User: A tryptophan near the start of this target, a TOG domain-containing protein from Amniota, offers a broad aromatic face at one end of the site. The binder is an 81-residue minibinder with three helices.

Target: GALGALGWVYAIREAATSNLRKLVERFGQDWAQGTIVPKVLAMATDPNYLHRMTTLFCINVLSEVCGQEITTKQMLPTVLRMAADAVANVRFNVAKSLQRIGPILDSRWGDVTPLWGQP

Starting binder: EEEELAEEIEKVIKKMIKEYMKLVDKIEKKVKKSSDESEEEKDEDIKKLKKLKKFLKRYYRKGPEAKENFFLDLLLFLHQL

Co-folded model of the target and the binder:
């Protein structure tokens, strides 16, 4: 239907994204670094590729609210390791995450052109 | 002070879970009343919504440390629907 499975699932996921952002904004980057960020990064090596894709989705959200230091020192190394993931869909989503994080990166760091210059 | 922060975090997450339960109930009512969906589509959506409602009730009852995982687990759950 018009609001079938994609519609209401998407709405709930967007609300979850908004709430995750609100939690970090309310309780601070230090809390997120000690509680949420490690748990998100641990999913990057999960044998289920859907969990590895969830890692990238969460990193995209957290990079907006956790600041440059946490993003570049903790989350970005994990994203770069995932560029070699066995699953193509994960590799595609790594490229999208790097695009999203790019404005946060140091200018020298942005010289990872092969990852960003290729679809 | 650390105990006070943990209590505050649990309180906020618990309230958010309640809001998700209300949202799921509203969506379930809309699906049941829809004239635009086949009965098969309605049955599948209602089955998925019931699974999500059980997930929410389970997290509502969990302790403070477990609730900190709620949003990550919710996102994982939604990917599997």
């Amino acid at each position: 239907g018009a609001l079938g499975a994609l519609g209401w699932v998407y709405a709930i996921r967007e609300a979850a994204t908004s709430n995750l952002r609100k939690l970090v904004e309310r309780f601070g980057q230090d809390w997120a670094q000690g509680t949420i960020v490690p748990k998100v990064l641990a999913m990057a090596t999960d044998p289920n590729y859907l969990h590895r894709m969830t890692t990238l989705f969460c990193i995209n959200v957290l990079s907006e609210v956790c600041g440059q230091e946490i993003t570049t020192k903790q989350m970005l190394p994990t994203v770069l390791r995932m560029a070699a993931d066995a699953v193509a869909n994960v590799r595609f989503n790594v490229a999208k995450s790097l695009q999203r994080i790019g404005p946060i990166l140091d200018s020298r760091w942005g010289d990872v052109t092969p990852l960003w210059g290729q679809p | 002070e650390e105990e006070e922060l943990a209590e505050e975090i649990e309180k906020v997450i618990k309230k958010m879970i309640k809001e998700y339960m209300k949202l799921v109930d509203k969506i379930e009512k809309k699906v049941k009343k829809s004239s635009d969906e086949s009965e098969e589509e309605k049955d599948e959506d209602i089955k998925k919504l019931k699974k999500l409602k059980k997930f929410l009730k389970r997290y509502y009852r969990k302790g403070p440390e477990a609730k900190e995982n709620f949003f990550l687990d919710l996102l994982l759950f939604l990917h599997q629907l």

How do they meet?

Advisor: That tryptophan, the target's W8, lies against the binder's second helix. The binder's first helix runs from the target's F27 past L23 and N19 to I12, while its third lies along A16, K39, M43 and T54. All structures and changes in binding described here are computed, and none is measured. Each step mutates the template, meaning the best design so far.

User: The first step is L76I, in the third helix, where leucine rests against the target's M43, H51 and T54. What happens?

Advisor: The swap is predicted to be harmless, and the template stays. Isoleucine keeps M43 and H51 but loses T54, while the binder's L72 picks up M43. The patch seems to accept either branching pattern.

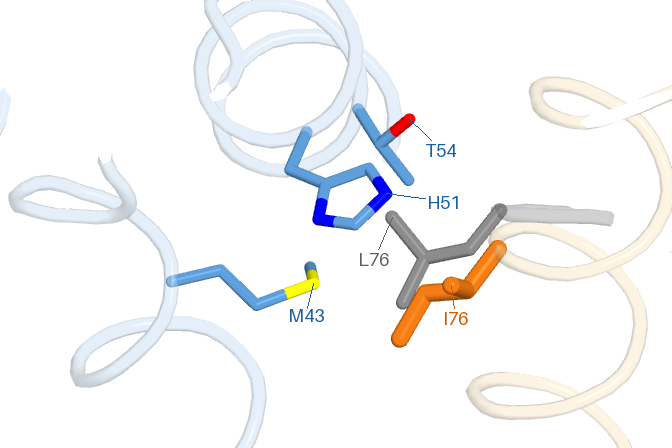
L76I beside the target's M43, H51 and T54, with the old side chain gray, the new one orange and target residues blue. In every panel, a dashed line is a polar contact in that particular model; only those that persist from model to model count as bonds in the text.

User: What about L5I, I13G and L76M? In the first helix, L5 touches the target's F27 and I13 its L23, while L76 sits as before.

Advisor: The calculation disfavors the set. I5 only grazes the target's F27 and W31, and G13 has no lasting contact, though M76 keeps leucine's partners. Thinner hydrophobic cover from the first helix may be responsible, along with glycine's tendency to loosen helices.

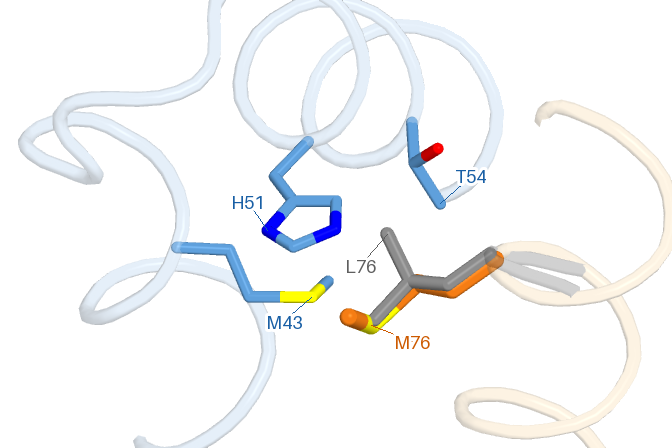
L76M with the target's M43, H51 and T54.

User: Next come N69F and L74F, in the third helix. N69 hydrogen-bonds to the target's K39, and L74 just brushes its A16.

Advisor: This pair is predicted to be helpful and enters the template. F69 gives up the hydrogen bond but still lies along the target's K39, and F74 covers I12 and A16. The rings probably bury more nonpolar surface, though their separate contributions are unknown.

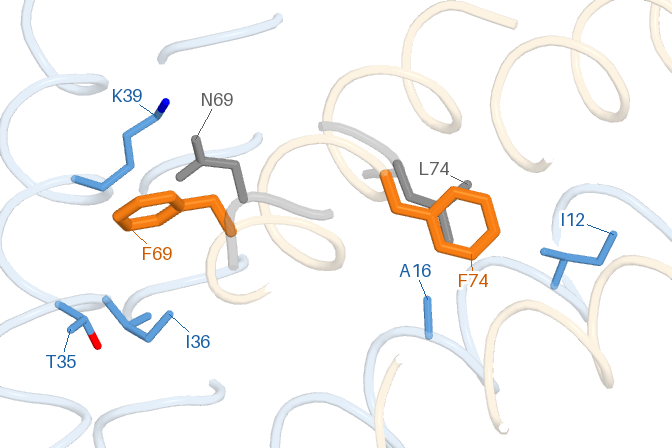
N69F and L74F with the target's I12, A16, T35, I36 and K39.

User: And E68Q alone? That glutamate, also in the third helix, hydrogen-bonds to the target's W31.

Advisor: The calculation favors it, so Q68 is carried forward. The same hydrogen bond remains, so the contacts don't explain the gain. A neutral amide may be cheaper to bury beside an aromatic ring than a charged carboxylate.

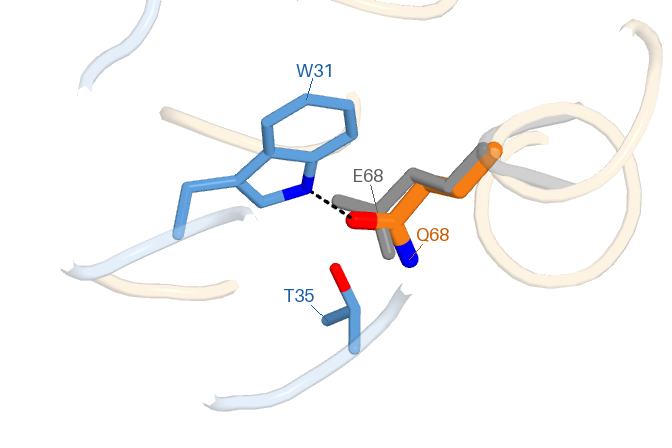
E68Q near the target's W31 and T35.

User: Now take V12A, D45E and L49K. V12 touches the target's F27. In the second helix, D45 touches the target's A5 and hydrogen-bonds to its W8, which L49 also leans on.

Advisor: Together they are predicted to be very harmful. A12 still reaches the target's F27, but E45 and K49 hardly meet W8, although the binder's L52 now does. Losing both a hydrogen bond and a hydrophobic partner for that ring is a plausible cause.

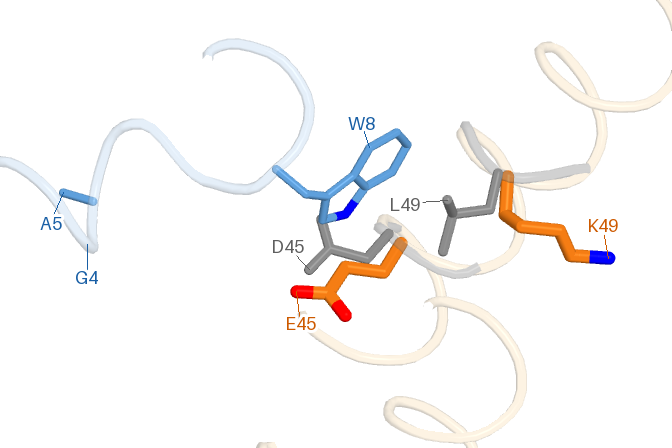
D45E and L49K around the target's G4, A5 and W8.

User: What does L75E do? This third-helix leucine sits against the target's A16.

Advisor: It is disfavored by the calculation. Glutamate hydrogen-bonds to the side chain and backbone of the target's T17 and touches C58. Those bonds probably fail to repay the cost of stripping water from a charge in largely nonpolar surroundings.

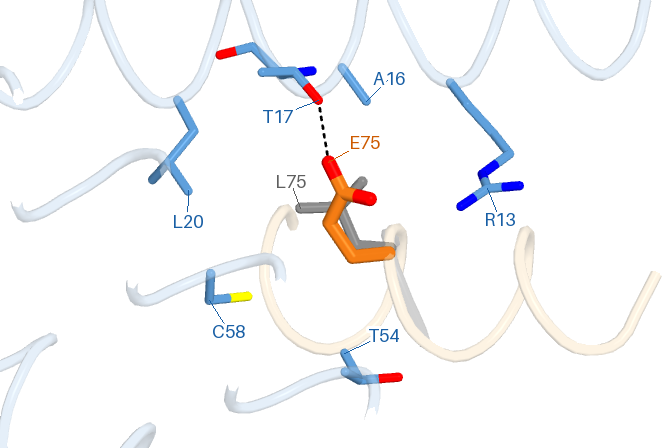
L75E among the target's R13, A16, T17, L20, T54 and C58.

User: Consider I9S, E37Q and D73K. I9 lies against the target's F27 and W31, the loop residue E37 skims its G4 and A5, and D73 lightly touches its K39.

Advisor: The combination is predicted to be harmful. S9 keeps both aromatic neighbors, Q37 remains marginal, and K73 has no stable partner. The binder's Q68 also loses its bond to the target's W31. Serine may cover the rings poorly, or lysine may repel the target's K39, but neither effect is isolated.

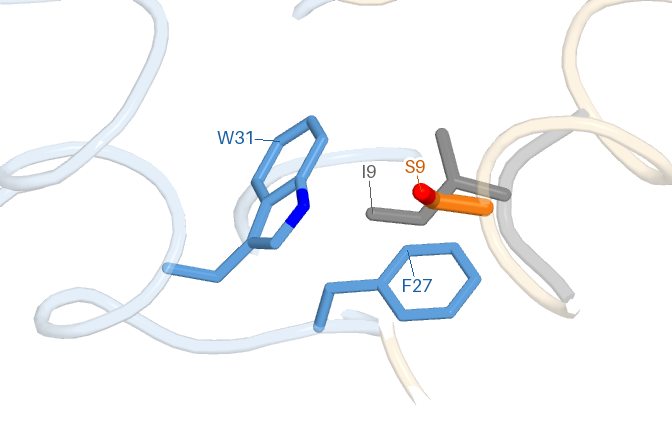
I9S beside the target's F27 and W31.

User: How about V12Y, Q68L and F69E? V12 contacts the target's F27, Q68 bonds to its W31, and F69 lies over its T35 and K39.

Advisor: The calculation strongly disfavors this step. Y12 spreads across the target's L23, R26 and F27, L68 touches W31 without a hydrogen bond, and E69 forms a salt bridge with K39. Meanwhile, the binder's L5 loses the target's W31, and its M16 loses L23. Tyrosine may crowd the first helix, though the changes at 68 and 69 could matter as much.

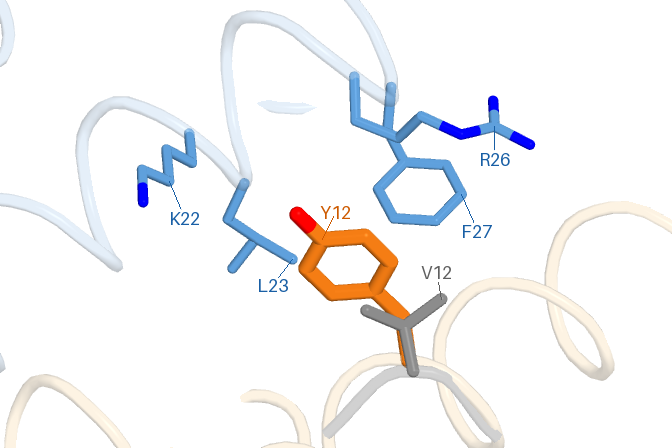
V12Y with the target's K22, L23, R26 and F27.

User: Then there is L72I, where leucine nestles among the target's I36, K39, V40 and C58.

Advisor: This one is predicted to be helpful and joins the template. Isoleucine keeps the target's I36, K39 and V40, and trades C58 for L20 and M43. Since the two side chains are the same size, a better-fitting shape is the likely reason.

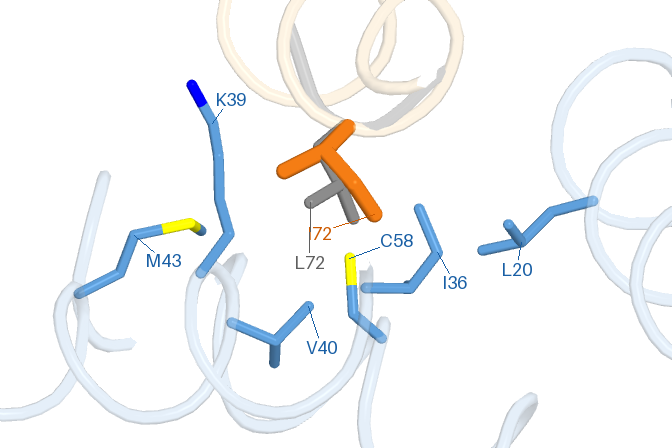
L72I among the target's L20, I36, K39, V40, M43 and C58.

User: What of I13F, Y20V and L49V? I13 touches the target's L23, and L49 its W8. Y20 covers the target's I12 and A15, and hydrogen-bonds to N19 and the backbone of A15 and A16.

Advisor: The predicted effect is very harmful. F13 adds the target's W31 and V49 retains W8, but V20 only grazes N19. Losing tyrosine's ring and hydrogen bonds is the likeliest cause, although it is not tested alone.

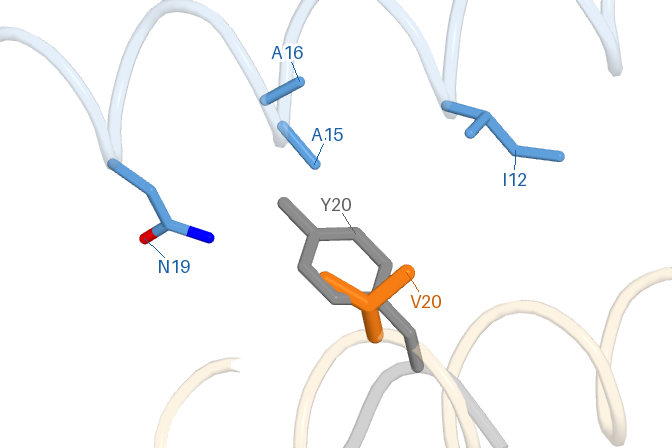
Y20V with the target's I12, A15, A16 and N19.

User: And I27G by itself? This first-helix isoleucine contacts the target's W8 and I12.

Advisor: The calculation disfavors it. Glycine loses the target's I12 and scarcely reaches W8. It probably leaves a gap over this hydrophobic patch and may destabilize the helix too.

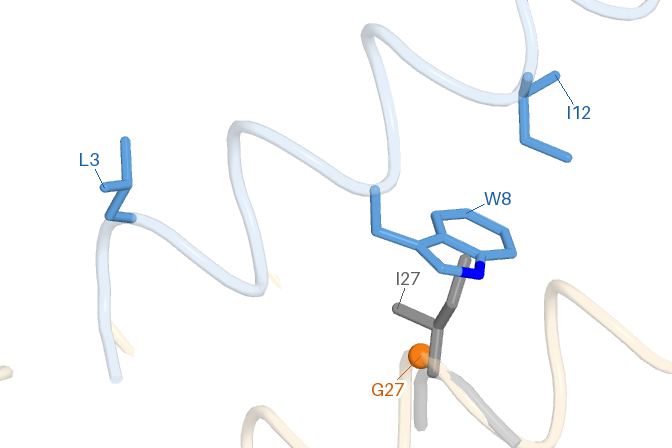
I27G near the target's L3, W8 and I12.

User: Suppose E8D, I9V and L76I come together. E8 touches the target's F27, I9 its F27 and W31, and L76 its M43, H51 and T54.

Advisor: They are predicted to be harmless, leaving the template unchanged. Each replacement keeps its partners. The binder's H79 loses a hydrogen bond to the target's T54, while the backbone of its L78 gains one to R13. Preserving each side chain's chemical character seems sufficient here.

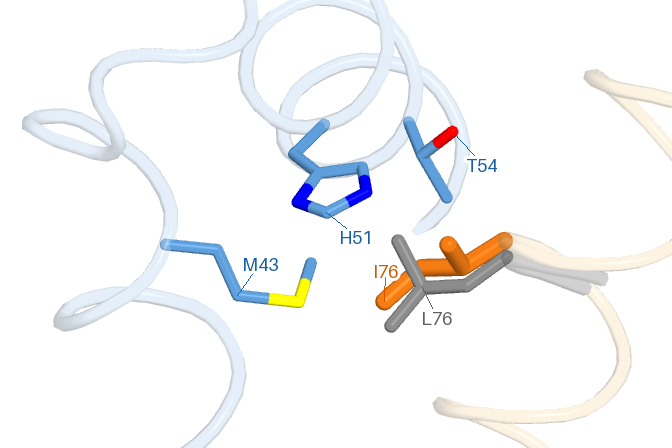
L76I against the target's M43, H51 and T54.

User: Next are M16D, L75F and L76V. M16 lies against the target's N19 and L23, L75 against its A16, and L76 against its M43, H51 and T54.

Advisor: The calculation favors the trio, and all are carried forward. F75 reaches the target's R13, A16, T17, F57 and C58, while V76 keeps leucine's partners. D16 lets go of the target's L23 but hydrogen-bonds to N19, as the binder's E19 now does, and its Y20 loses its bonds to the target's backbone. A ring filling the hollow where glutamate fared poorly is an appealing explanation, but the polar contacts could also contribute.

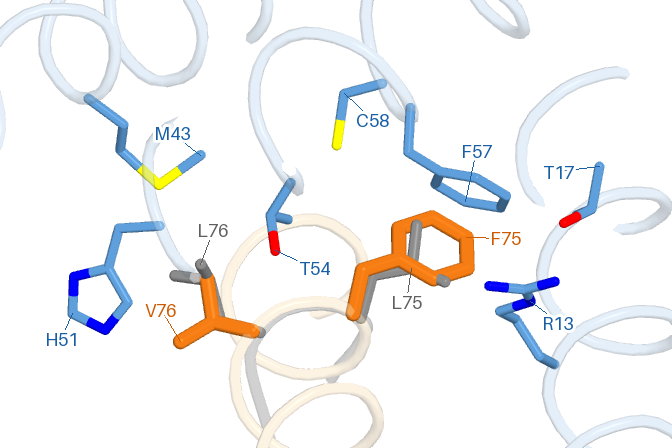
L75F and L76V with the target's R13, T17, M43, H51, T54, F57 and C58.

User: What about D73N and V76T? D73 now forms a salt bridge with the target's K39, and V76 meets its M43, H51 and T54.

Advisor: The pair is predicted to be harmless, and the template stands. N73 makes no consistent contact, T76 retains only the target's H51, and the binder's Q80 picks up L50. The salt bridge appears dispensable, perhaps because water competes for both charges.

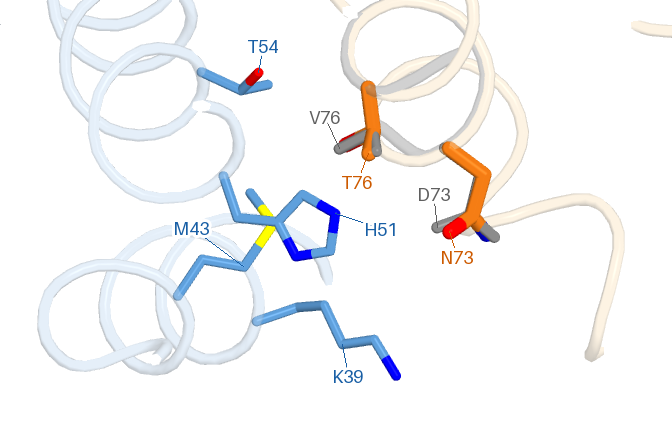
V76T and D73N near the target's K39, M43, H51 and T54.

User: And E41I with H79L? E41, in the second helix, skims the target's G1. H79, in the third, hydrogen-bonds to the target's R13 and T54 and rests against F57.

Advisor: This step is strongly disfavored by the calculation, and the binder shifts on the target. I41 has no regular partner, while L79 touches the target's R13, A16, T17, M43, T54 and C58 without hydrogen bonding. Histidine's polar contacts may help hold the binder in register, though a role for E41I cannot be excluded.

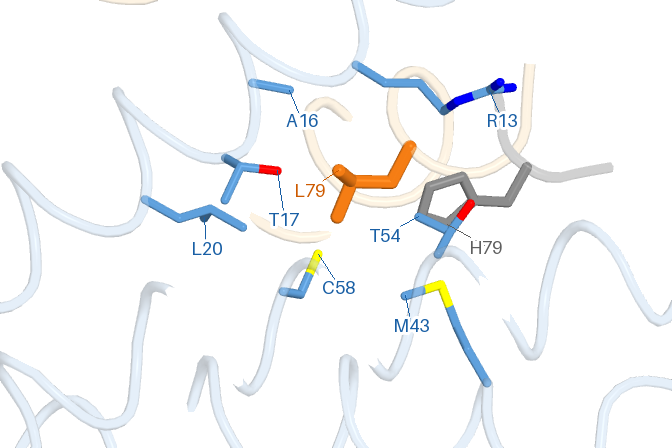
H79L with the target's R13, A16, T17, L20, M43, T54 and C58, the old binder laid onto the new pose.

User: How do I72Y and V76Y fare? I72 sits among the target's I36, K39, V40, M43 and C58, and V76 beside its M43, H51 and T54.

Advisor: They are predicted to be harmless, so the template is retained. Y72 leaves the target's I36 and C58, reaches T54 and hydrogen-bonds to H51. Y76 extends to the target's L50 and bonds to N48. There appears to be room for both rings, with new contacts perhaps offsetting lost ones.

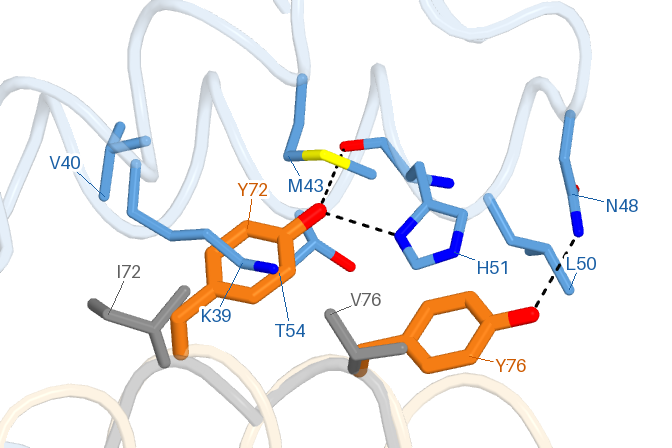
I72Y and V76Y with the target's K39, V40, M43, N48, L50, H51 and T54.

User: What happens with I9W and V76I? I9 now touches the target's L23, F27 and W31, and V76 its M43, H51 and T54.

Advisor: The calculation disfavors them. I76 keeps valine's partners, but W9 loses the target's L23, and the binder's Q68 loses its bond to W31. Isoleucine at 76 is tolerated in earlier templates, so tryptophan's bulk is the likelier problem.

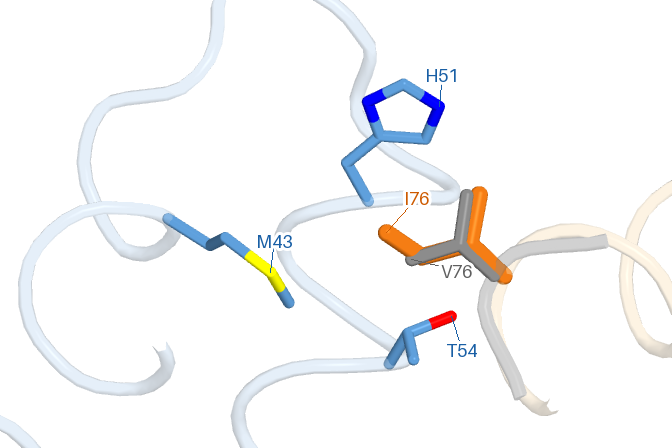
V76I beside the target's M43, H51 and T54.

User: Which design comes out best overall?

Advisor: The one carrying M16D, E68Q, N69F, L72I, L74F, L75F and L76V. It is predicted to bind far better than the starting design, with a confidently modelled interface.

Final binder: EEEELAEEIEKVIKKDIKEYMKLVDKIEKKVKKSSDESEEEKDEDIKKLKKLKKFLKRYYRKGPEAKQFFFIDFFVFLHQL

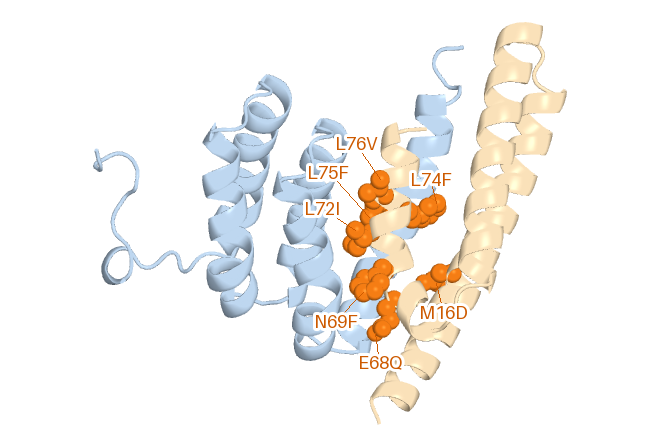
The whole final complex, with the target pale blue, the binder pale orange and side chains that differ from the start as orange spheres.

User: So what does this target want from a binder?

Advisor: The predictions favor a largely hydrophobic third helix with well-placed polar groups. Single mutations support isoleucine at binder position 72, by the target's I36 and V40, and glutamine at 68, by its W31. Combined mutations support phenylalanines at 69, 74 and 75, and histidine at 79 to bond with the target's R13 and T54. Position 76 is permissive, and the salt bridge from 73 looks optional.

Elsewhere, they favor keeping the binder's I27 and L49 against the target's W8, Y20 near its A15 and N19, and medium-sized aliphatic side chains at 5, 9, 12 and 13 along its L23, F27 and W31. Aspartate at 16 suits the target's N19, though its own effect is unresolved.

They argue against glutamate at 75 and glycine at 27. Less certainly, they also argue against a charge at 49, large rings at 9 or 12, serine at 9, glycine at 13, and aliphatic replacements for Y20 or H79.